User: A loop arginine stands out on this target, an oligopeptidase from Enterobacteriaceae: it meets an aspartate, a tyrosine and a tryptophan of the starting nanobody. Residues are numbered sequentially along each chain.

Target: MKNGYRYRYIYEPGCEYAIYQRQSALSEEWDVWETLLDANQRAAHSEFYTLGGLAITPDNTIMALAEDYLSRRQYGLRFRNLESGNWYPELLDNVAPEFVWANDSLTLYYVRKHKKTLLPYQVLAAHDWHSVIAR

Starting nanobody: QVQLVESGGGLVQAGGSLRLSCAASGFTIIRYPMHWYRQAPGKEREWVAAISPISGITHYADSVKGRFTISRDNAKNTVYLQMNSLKPEDTAVYYCNVILPFPDLRFRDYWGQGTQVTVSS

The two are predicted to dock like this:
Amino acid sequence: MKNGYRYRYIYEPGCEYAIYQRQSALSEEWDVWETLLDANQRAAHSEFYTLGGLAITPDNTIMALAEDYLSRRQYGLRFRNLESGNWYPELLDNVAPEFVWANDSLTLYYVRKHKKTLLPYQVLAAHDWHSVIAR
Amino acid sequence: QVQLVESGGGLVQAGGSLRLSCAASGFTIIRYPMHWYRQAPGKEREWVAAISPISGITHYADSVKGRFTISRDNAKNTVYLQMNSLKPEDTAVYYCNVILPFPDLRFRDYWGQGTQVTVSS
Repeated sequence: MKNGYRYRYIYEPGCEYAIYQRQSALSEEWDVWETLLDANQRAAHSEFYTLGGLAITPDNTIMALAEDYLSRRQYGLRFRNLESGNWYPELLDNVAPEFVWANDSLTLYYVRKHKKTLLPYQVLAAHDWHSVIAR
Repeated sequence: QVQLVESGGGLVQAGGSLRLSCAASGFTIIRYPMHWYRQAPGKEREWVAAISPISGITHYADSVKGRFTISRDNAKNTVYLQMNSLKPEDTAVYYCNVILPFPDLRFRDYWGQGTQVTVSS
């Protein structure tokens, strides 16, 4: 249980990937689960798909998702508003699968791979993506 | 407990072949994409090959296409890398990799300890 929610992932018969779900800890409907992500749908029409990470803000309102469609461990970060169900238009590409939300529920820390430097990576604050979404 | 153990590395002359194995325990390999990576001395770890869950669709880095083949034996819970037409540039430690989810939606990146491949000219 995390921030008042229970989390699970399940496999439907015949499906290659999991469906990721949550349920309020206060819910009396133990068999009712909200779907956060159906990885089968995300992988549809793609020859390769890896889910590298999934994280939700401490206030339970925004989901960050790291996905690799290219088989290169070069992830793209996408965001979904869990209150509206809408996806934000931003894509942060060329990231590592490690990321974490700050306690303010607005700032994401993530690692971007740098193609030209001998340095392995930089840690970047992604506060800007929240401002774009709020427009 | 999740564990990946690579084996099958060794010394081979250019043009030769080796087959690497990655024995997995603590999870079922058919459920997750499985990967091979390699790291040459003084270089960053680079991706080599991947096999998709269930359907087993394979992908390769351009540098190894046509020479390397990834496969798996689900009954043995083992992933293989068949390496043919080896070049000195293929000299590296080869690693098996998987990313697994946990009940709290934490994802963990697992690596084996690696197996050394040395290709002499």

What kind of evidence is there?

Model: Every structure and outcome here is a computed prediction, with nothing measured in a lab. Each step mutates the nanobody and is compared with the running best, initially the starting design.

User: What does I99→P in CDR3 do?

Model: Predicted affinity falls sharply. I99 grazes the target's L51, G52, R73 and Y75, while the variant has no reliable placement. Proline may constrain the loop unfavorably.

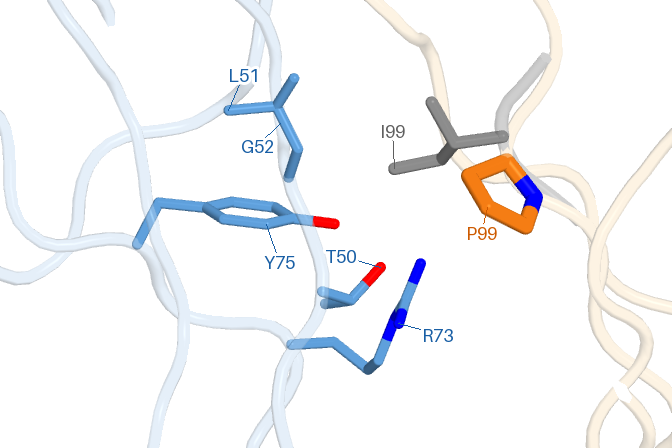
I99→P near target G52, R73 and Y75, with the old side chain gray, the new one orange and target residues blue. Each close-up shows one of several predicted models, with close polar atoms joined by dashes; the text counts only contacts that most of the models share.

User: And I54→Y, S55→N and I57→L in CDR2?

Model: Together they are predicted to bind far worse. I54 rests against the target's E16, S55 hydrogen-bonds to it, and I57 has no steady partner. Larger residues may disturb that fit, but the new pose is uncertain.

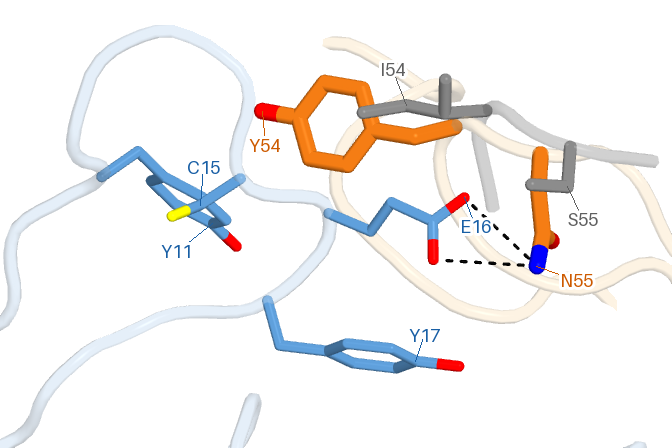
I54→Y and S55→N beside target Y11, C15, E16 and Y17.

User: What about P53→F, also in CDR2?

Model: The predicted effect is negative. P53 lies against the target's Y17, and the variant cannot be placed reliably. Proline's compact, rigid ring may suit this turn better.

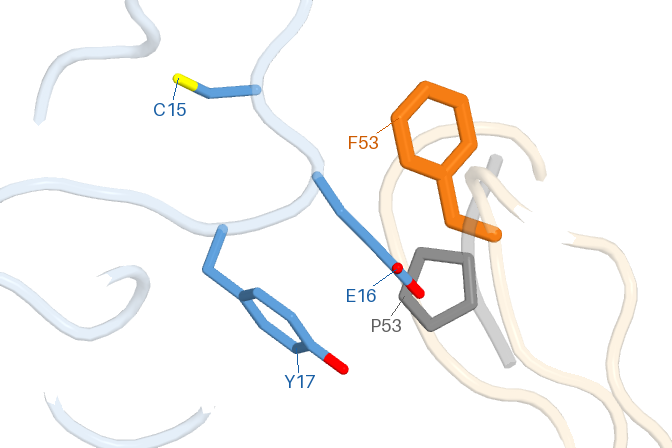
P53→F beside target C15, E16 and Y17.

User: How does I54→Y fare with F102→L in CDR3?

Model: The modelled interface deteriorates. Beforehand, I54 contacts the target's E16 and F102 brushes its Y9. No dependable pose emerges to show which mutation costs more.

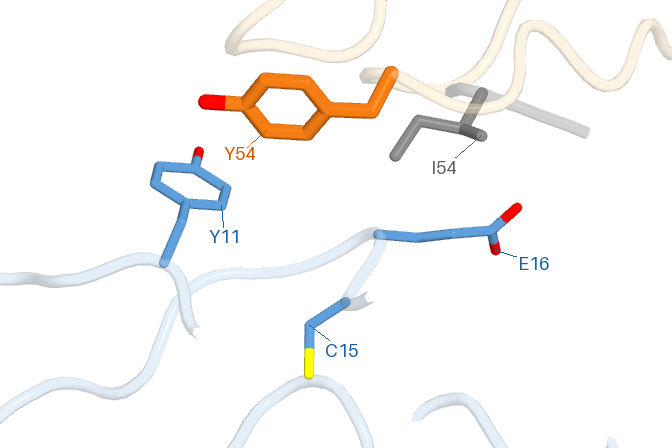
I54→Y near target Y11, C15 and E16.

User: Suppose I54→L comes with I99→M and P103→G in CDR3?

Model: This variant is predicted to bind worse. P103 skims the target's Y7–Y9 strand, and glycine could loosen the loop, but with an unresolved pose and changes at 54 and 99 too, that is conjecture.

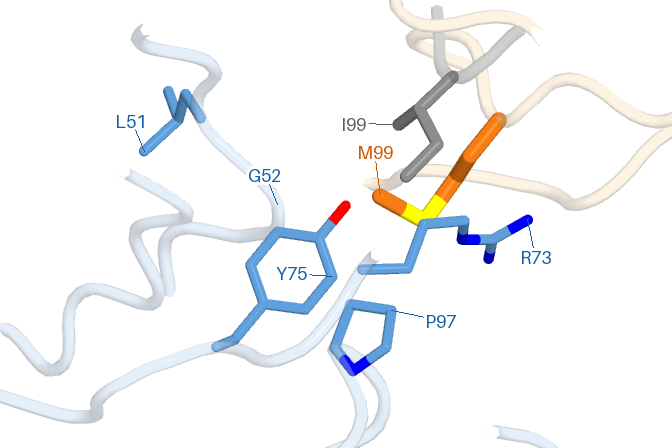
I99→M near target G52, R73, Y75 and P97.

User: What about I54→N with P101→W in CDR3?

Model: Predicted affinity is essentially unchanged, so neither is kept. W101 extends proline's contact with target Y9 to Y7, R8 and Y20. N54 leaves target E16 and only grazes Y11, while S55 loses a hydrogen bond to E16 and the binder's H59 gains one. Gains and losses may cancel.

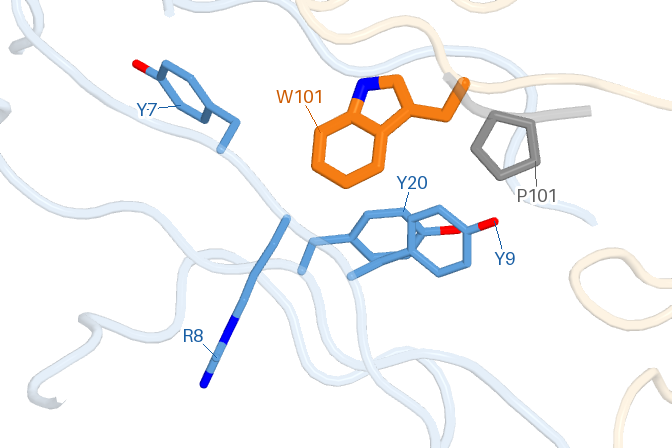
P101→W against target Y7, R8, Y9 and Y20.

User: And H35→Q in CDR1 with P53→E?

Model: The predicted effect is strongly negative, leaving no trustworthy pose. H35 and P53 originally lie against the target's aromatic F48 and Y17. Both rings are lost, and glutamate might also repel target E16.

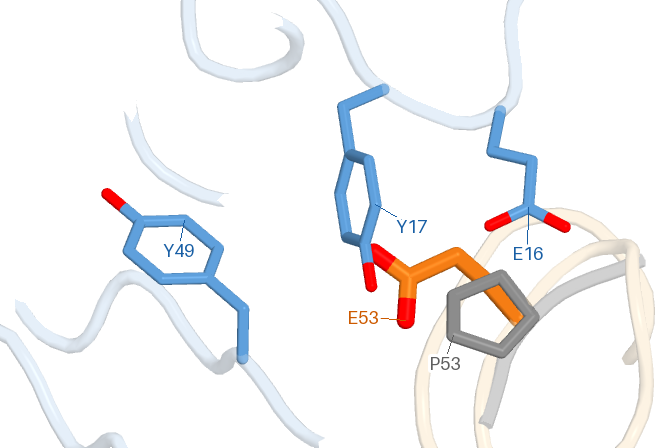
P53→E, laid onto the earlier design's pose, near target E16, Y17 and Y49.

User: What happens with R31→K in CDR1 and S55→A?

Model: Predicted affinity falls. Lysine lacks the flat end of R31, which lies against target Y11, and alanine lacks the hydroxyl S55 offers to target E16. Either could matter, as the variant's position is unclear.

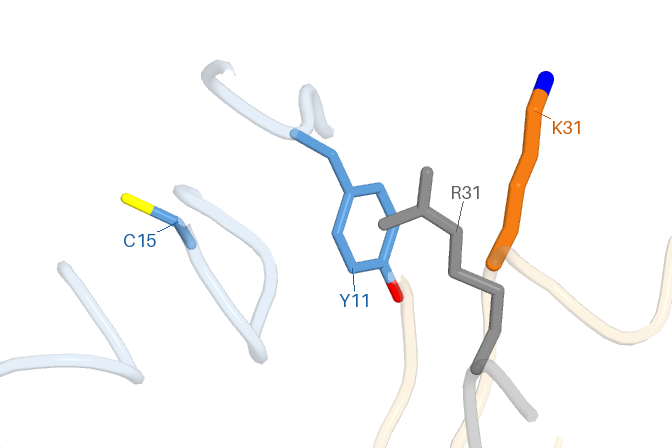
R31→K beside target Y11 and C15.

User: How about P101→V, L105→F and F107→S, all in CDR3?

Model: The modelled interface deteriorates, and the pose becomes doubtful. P101 and L105 originally touch the target's Y9 and Y7, while F107 covers its Y20 and L51–L54. Losing that broad nonpolar cover is a plausible cause, though not isolated.

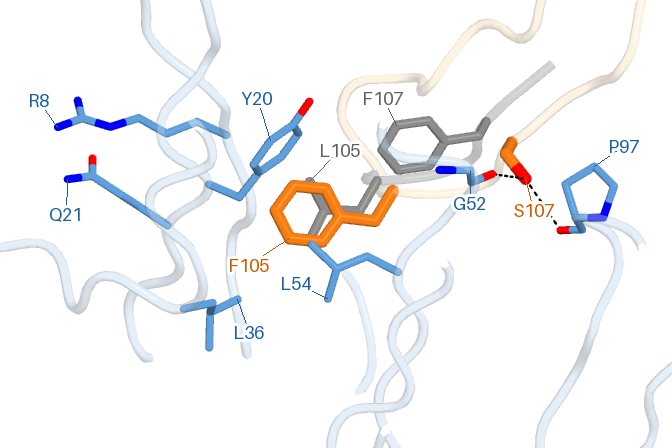
L105→F and F107→S near target R8, Y20, G52 and L54.

User: What does I99→R do?

Model: It is predicted to bind better and joins the running best. Where isoleucine makes only glancing contact, R99 lies against target G52 and P97, hydrogen-bonds to G52's backbone and forms a salt bridge with E98. These gains apparently outweigh two like-charge pairings: R99 near target R73, and the binder's D109 near target E98.

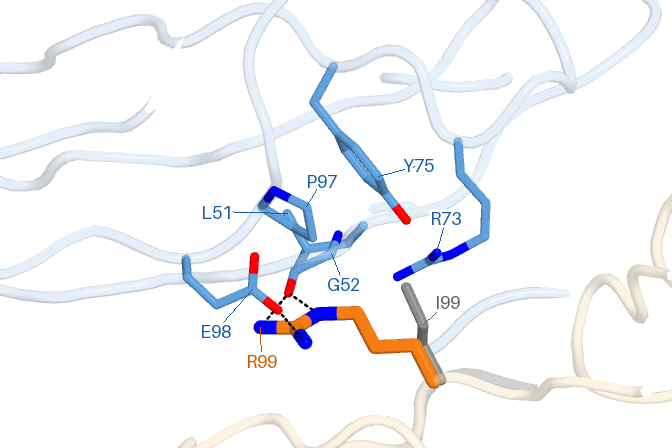
I99→R among target G52, R73, P97 and E98.

User: And then R99→W?

Model: Predicted affinity drops steeply, with no settled pose. Tryptophan cannot form the salt bridge to target E98, and bulk seems a poor substitute for arginine's reach and charge.

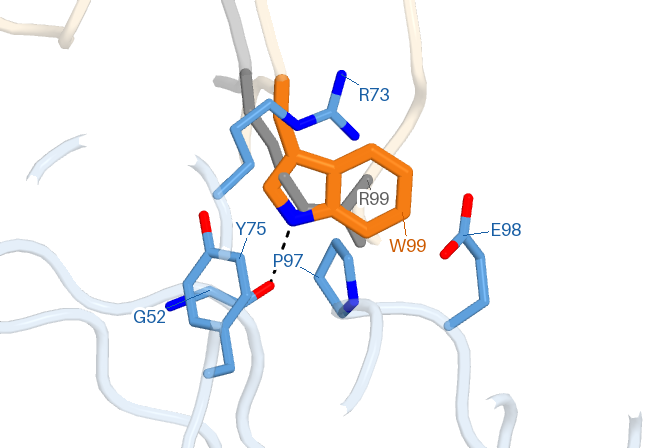
R99→W near target G52, R73, P97 and E98.

User: What about D109→Y in CDR3?

Model: The modelled interface deteriorates badly, and the nanobody's placement is uncertain. Tyrosine removes the like charge near target E98 but also the salt bridge to target R73, which seems to matter much more.

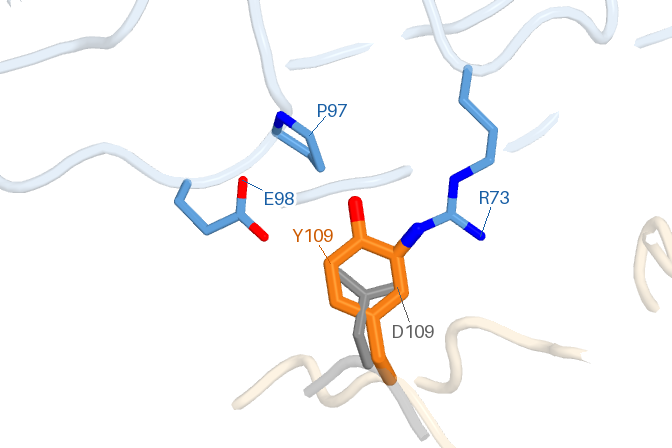
D109→Y near target R73, P97 and E98.

User: And S52→P in CDR2?

Model: The predicted effect is neutral, so S52 stays. Serine brushes the target's E47 and F48, whereas proline sits firmly against F48. Framework E44 also meets target T117, yet the added contact brings no evident benefit.

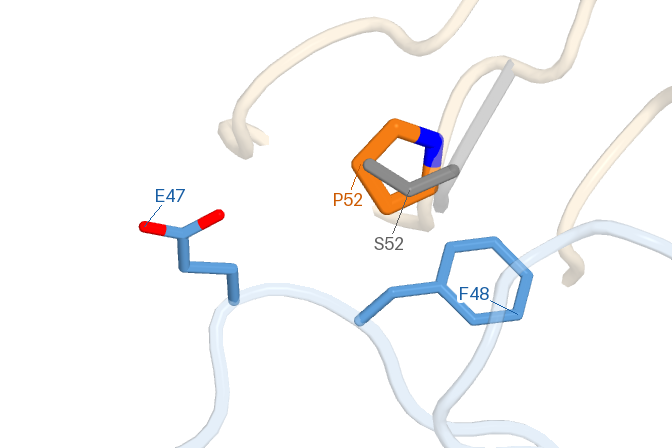
S52→P beside target E47 and F48.

User: How do N97→R, R99→Y and D104→L fare in CDR3?

Model: They are predicted to bind much worse, without a credible pose. N97 hydrogen-bonds to target R73, which arginine might repel, and Y99 forfeits the salt bridge to target E98. D104 has no regular partner to lose.

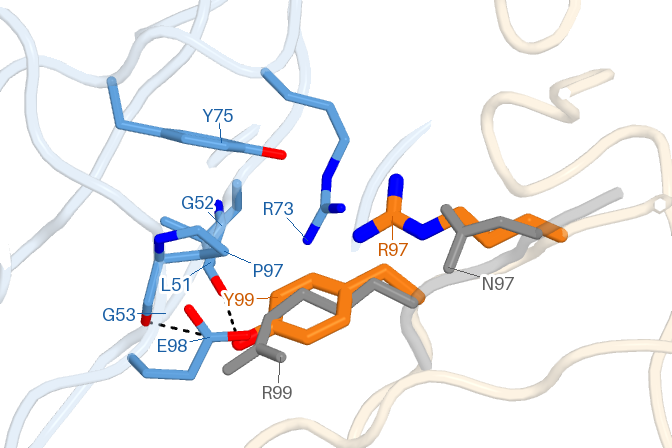
R99→Y and N97→R near target G52, R73 and E98.

User: What about R31→Y?

Model: Predicted affinity falls a long way. In the running best, R31 lies against target Y11 and hydrogen-bonds to the backbone of C15. Tyrosine may not reproduce that geometry, though its own position is unresolved.

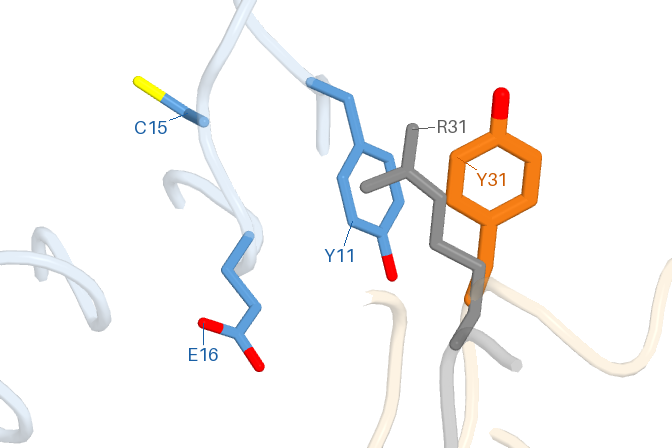
R31→Y near target Y11, C15 and E16.

User: And P101→V with L105→Y?

Model: The modelled interface improves, and both are carried forward. V101 keeps proline's packing and backbone hydrogen bond with target Y9. Y105 retains leucine's contacts with target Y7 and Y20, adds R8 and L54, and hydrogen-bonds to the backbones of R8 and Q21, while F107 lets go of Y20. Tyrosine's ring and hydroxyl offer a likely explanation, although the mutations arrive together.

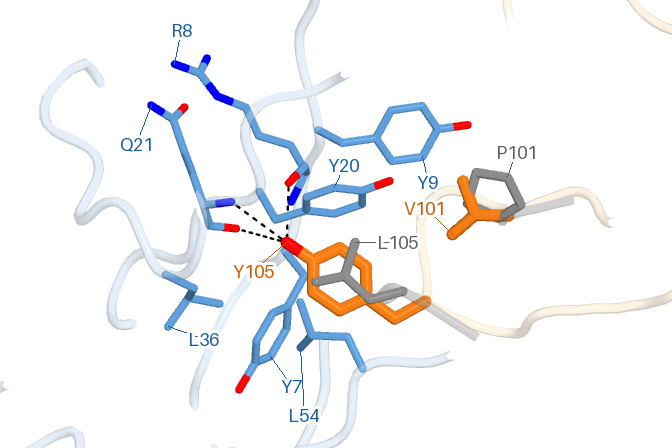
L105→Y and P101→V against target Y7, R8, Y9, Y20 and Q21.

User: What about P33→T in CDR1 with N97→D and Y105→L?

Model: Predicted affinity holds level, and the running best stands. D97 turns a faint contact with target R73 into a salt bridge. However, L105 loses tyrosine's hydrogen bonds, and T33 touches target F48 and T50 more lightly than proline does. These effects may offset each other.

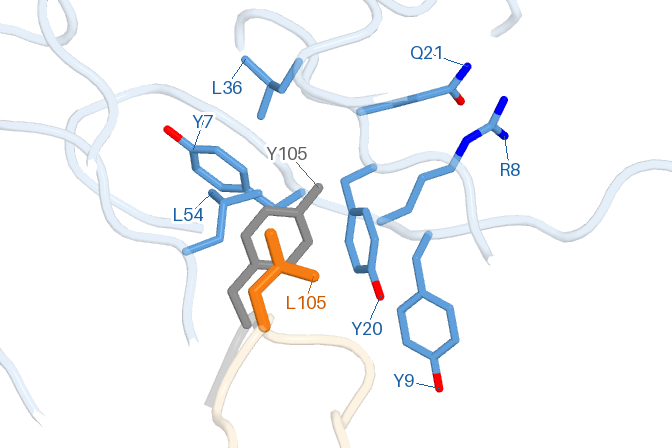
Y105→L near target Y7, R8, Y20 and Q21.

User: And I29→F in CDR1 with P33→T and N97→D?

Model: The predicted effect is positive, so all three are kept. D97 again pairs with target R73, and T33 now rests on target F48 and hydrogen-bonds to T50. The binder's H59 gains a hydrogen bond to target S71, though H35 leaves F48. Position 29 has no steady target contact either way. Retaining Y105 may explain the difference from the previous step, but F29 could contribute indirectly.

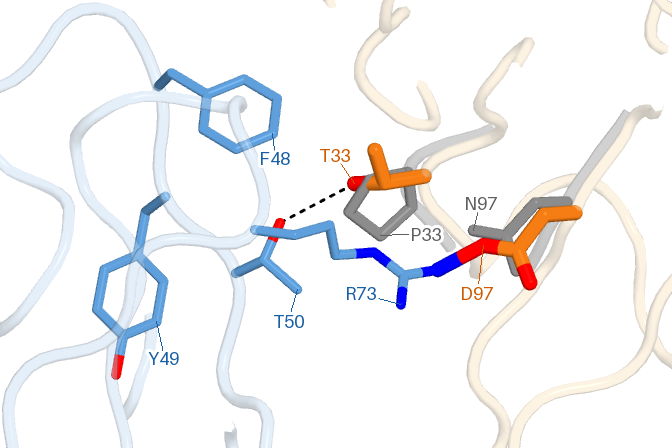
P33→T and N97→D near target F48, T50 and R73.

User: Which design is best overall?

Model: The one carrying I29→F, P33→T, N97→D, I99→R, P101→V and L105→Y. It is predicted to bind far better than the start, with moderate confidence in its interface.

Final nanobody: QVQLVESGGGLVQAGGSLRLSCAASGFTFIRYTMHWYRQAPGKEREWVAAISPISGITHYADSVKGRFTISRDNAKNTVYLQMNSLKPEDTAVYYCDVRLVFPDYRFRDYWGQGTQVTVSS

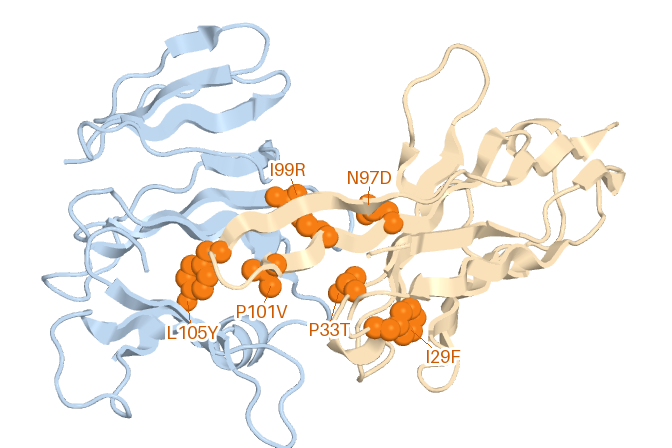
The final complex, target pale blue and binder pale orange, with side chains that differ from the start as orange spheres.

User: What does this target want from a binder?

Model: The predictions favor matched charges in CDR3: aspartate at 109, and probably 97, for target R73, and arginine at 99 for target E98 and the G52 backbone. They also favor a hydrogen-bonding aromatic at 105 for the target's Y7, R8, Y20 and Q21, with F107 covering its L51–L54 and V101 along its Y9.

In CDR1 and CDR2, the favored arrangement has R31 on target Y11, T33 on F48 and T50, and P53, I54 and S55 around the target's E16 and Y17. The clearest things to avoid, according to the predictions, are proline or tryptophan at 99, tyrosine at 31 or 109, and phenylalanine at 53. Extra contact alone, as with P52, need not raise predicted affinity.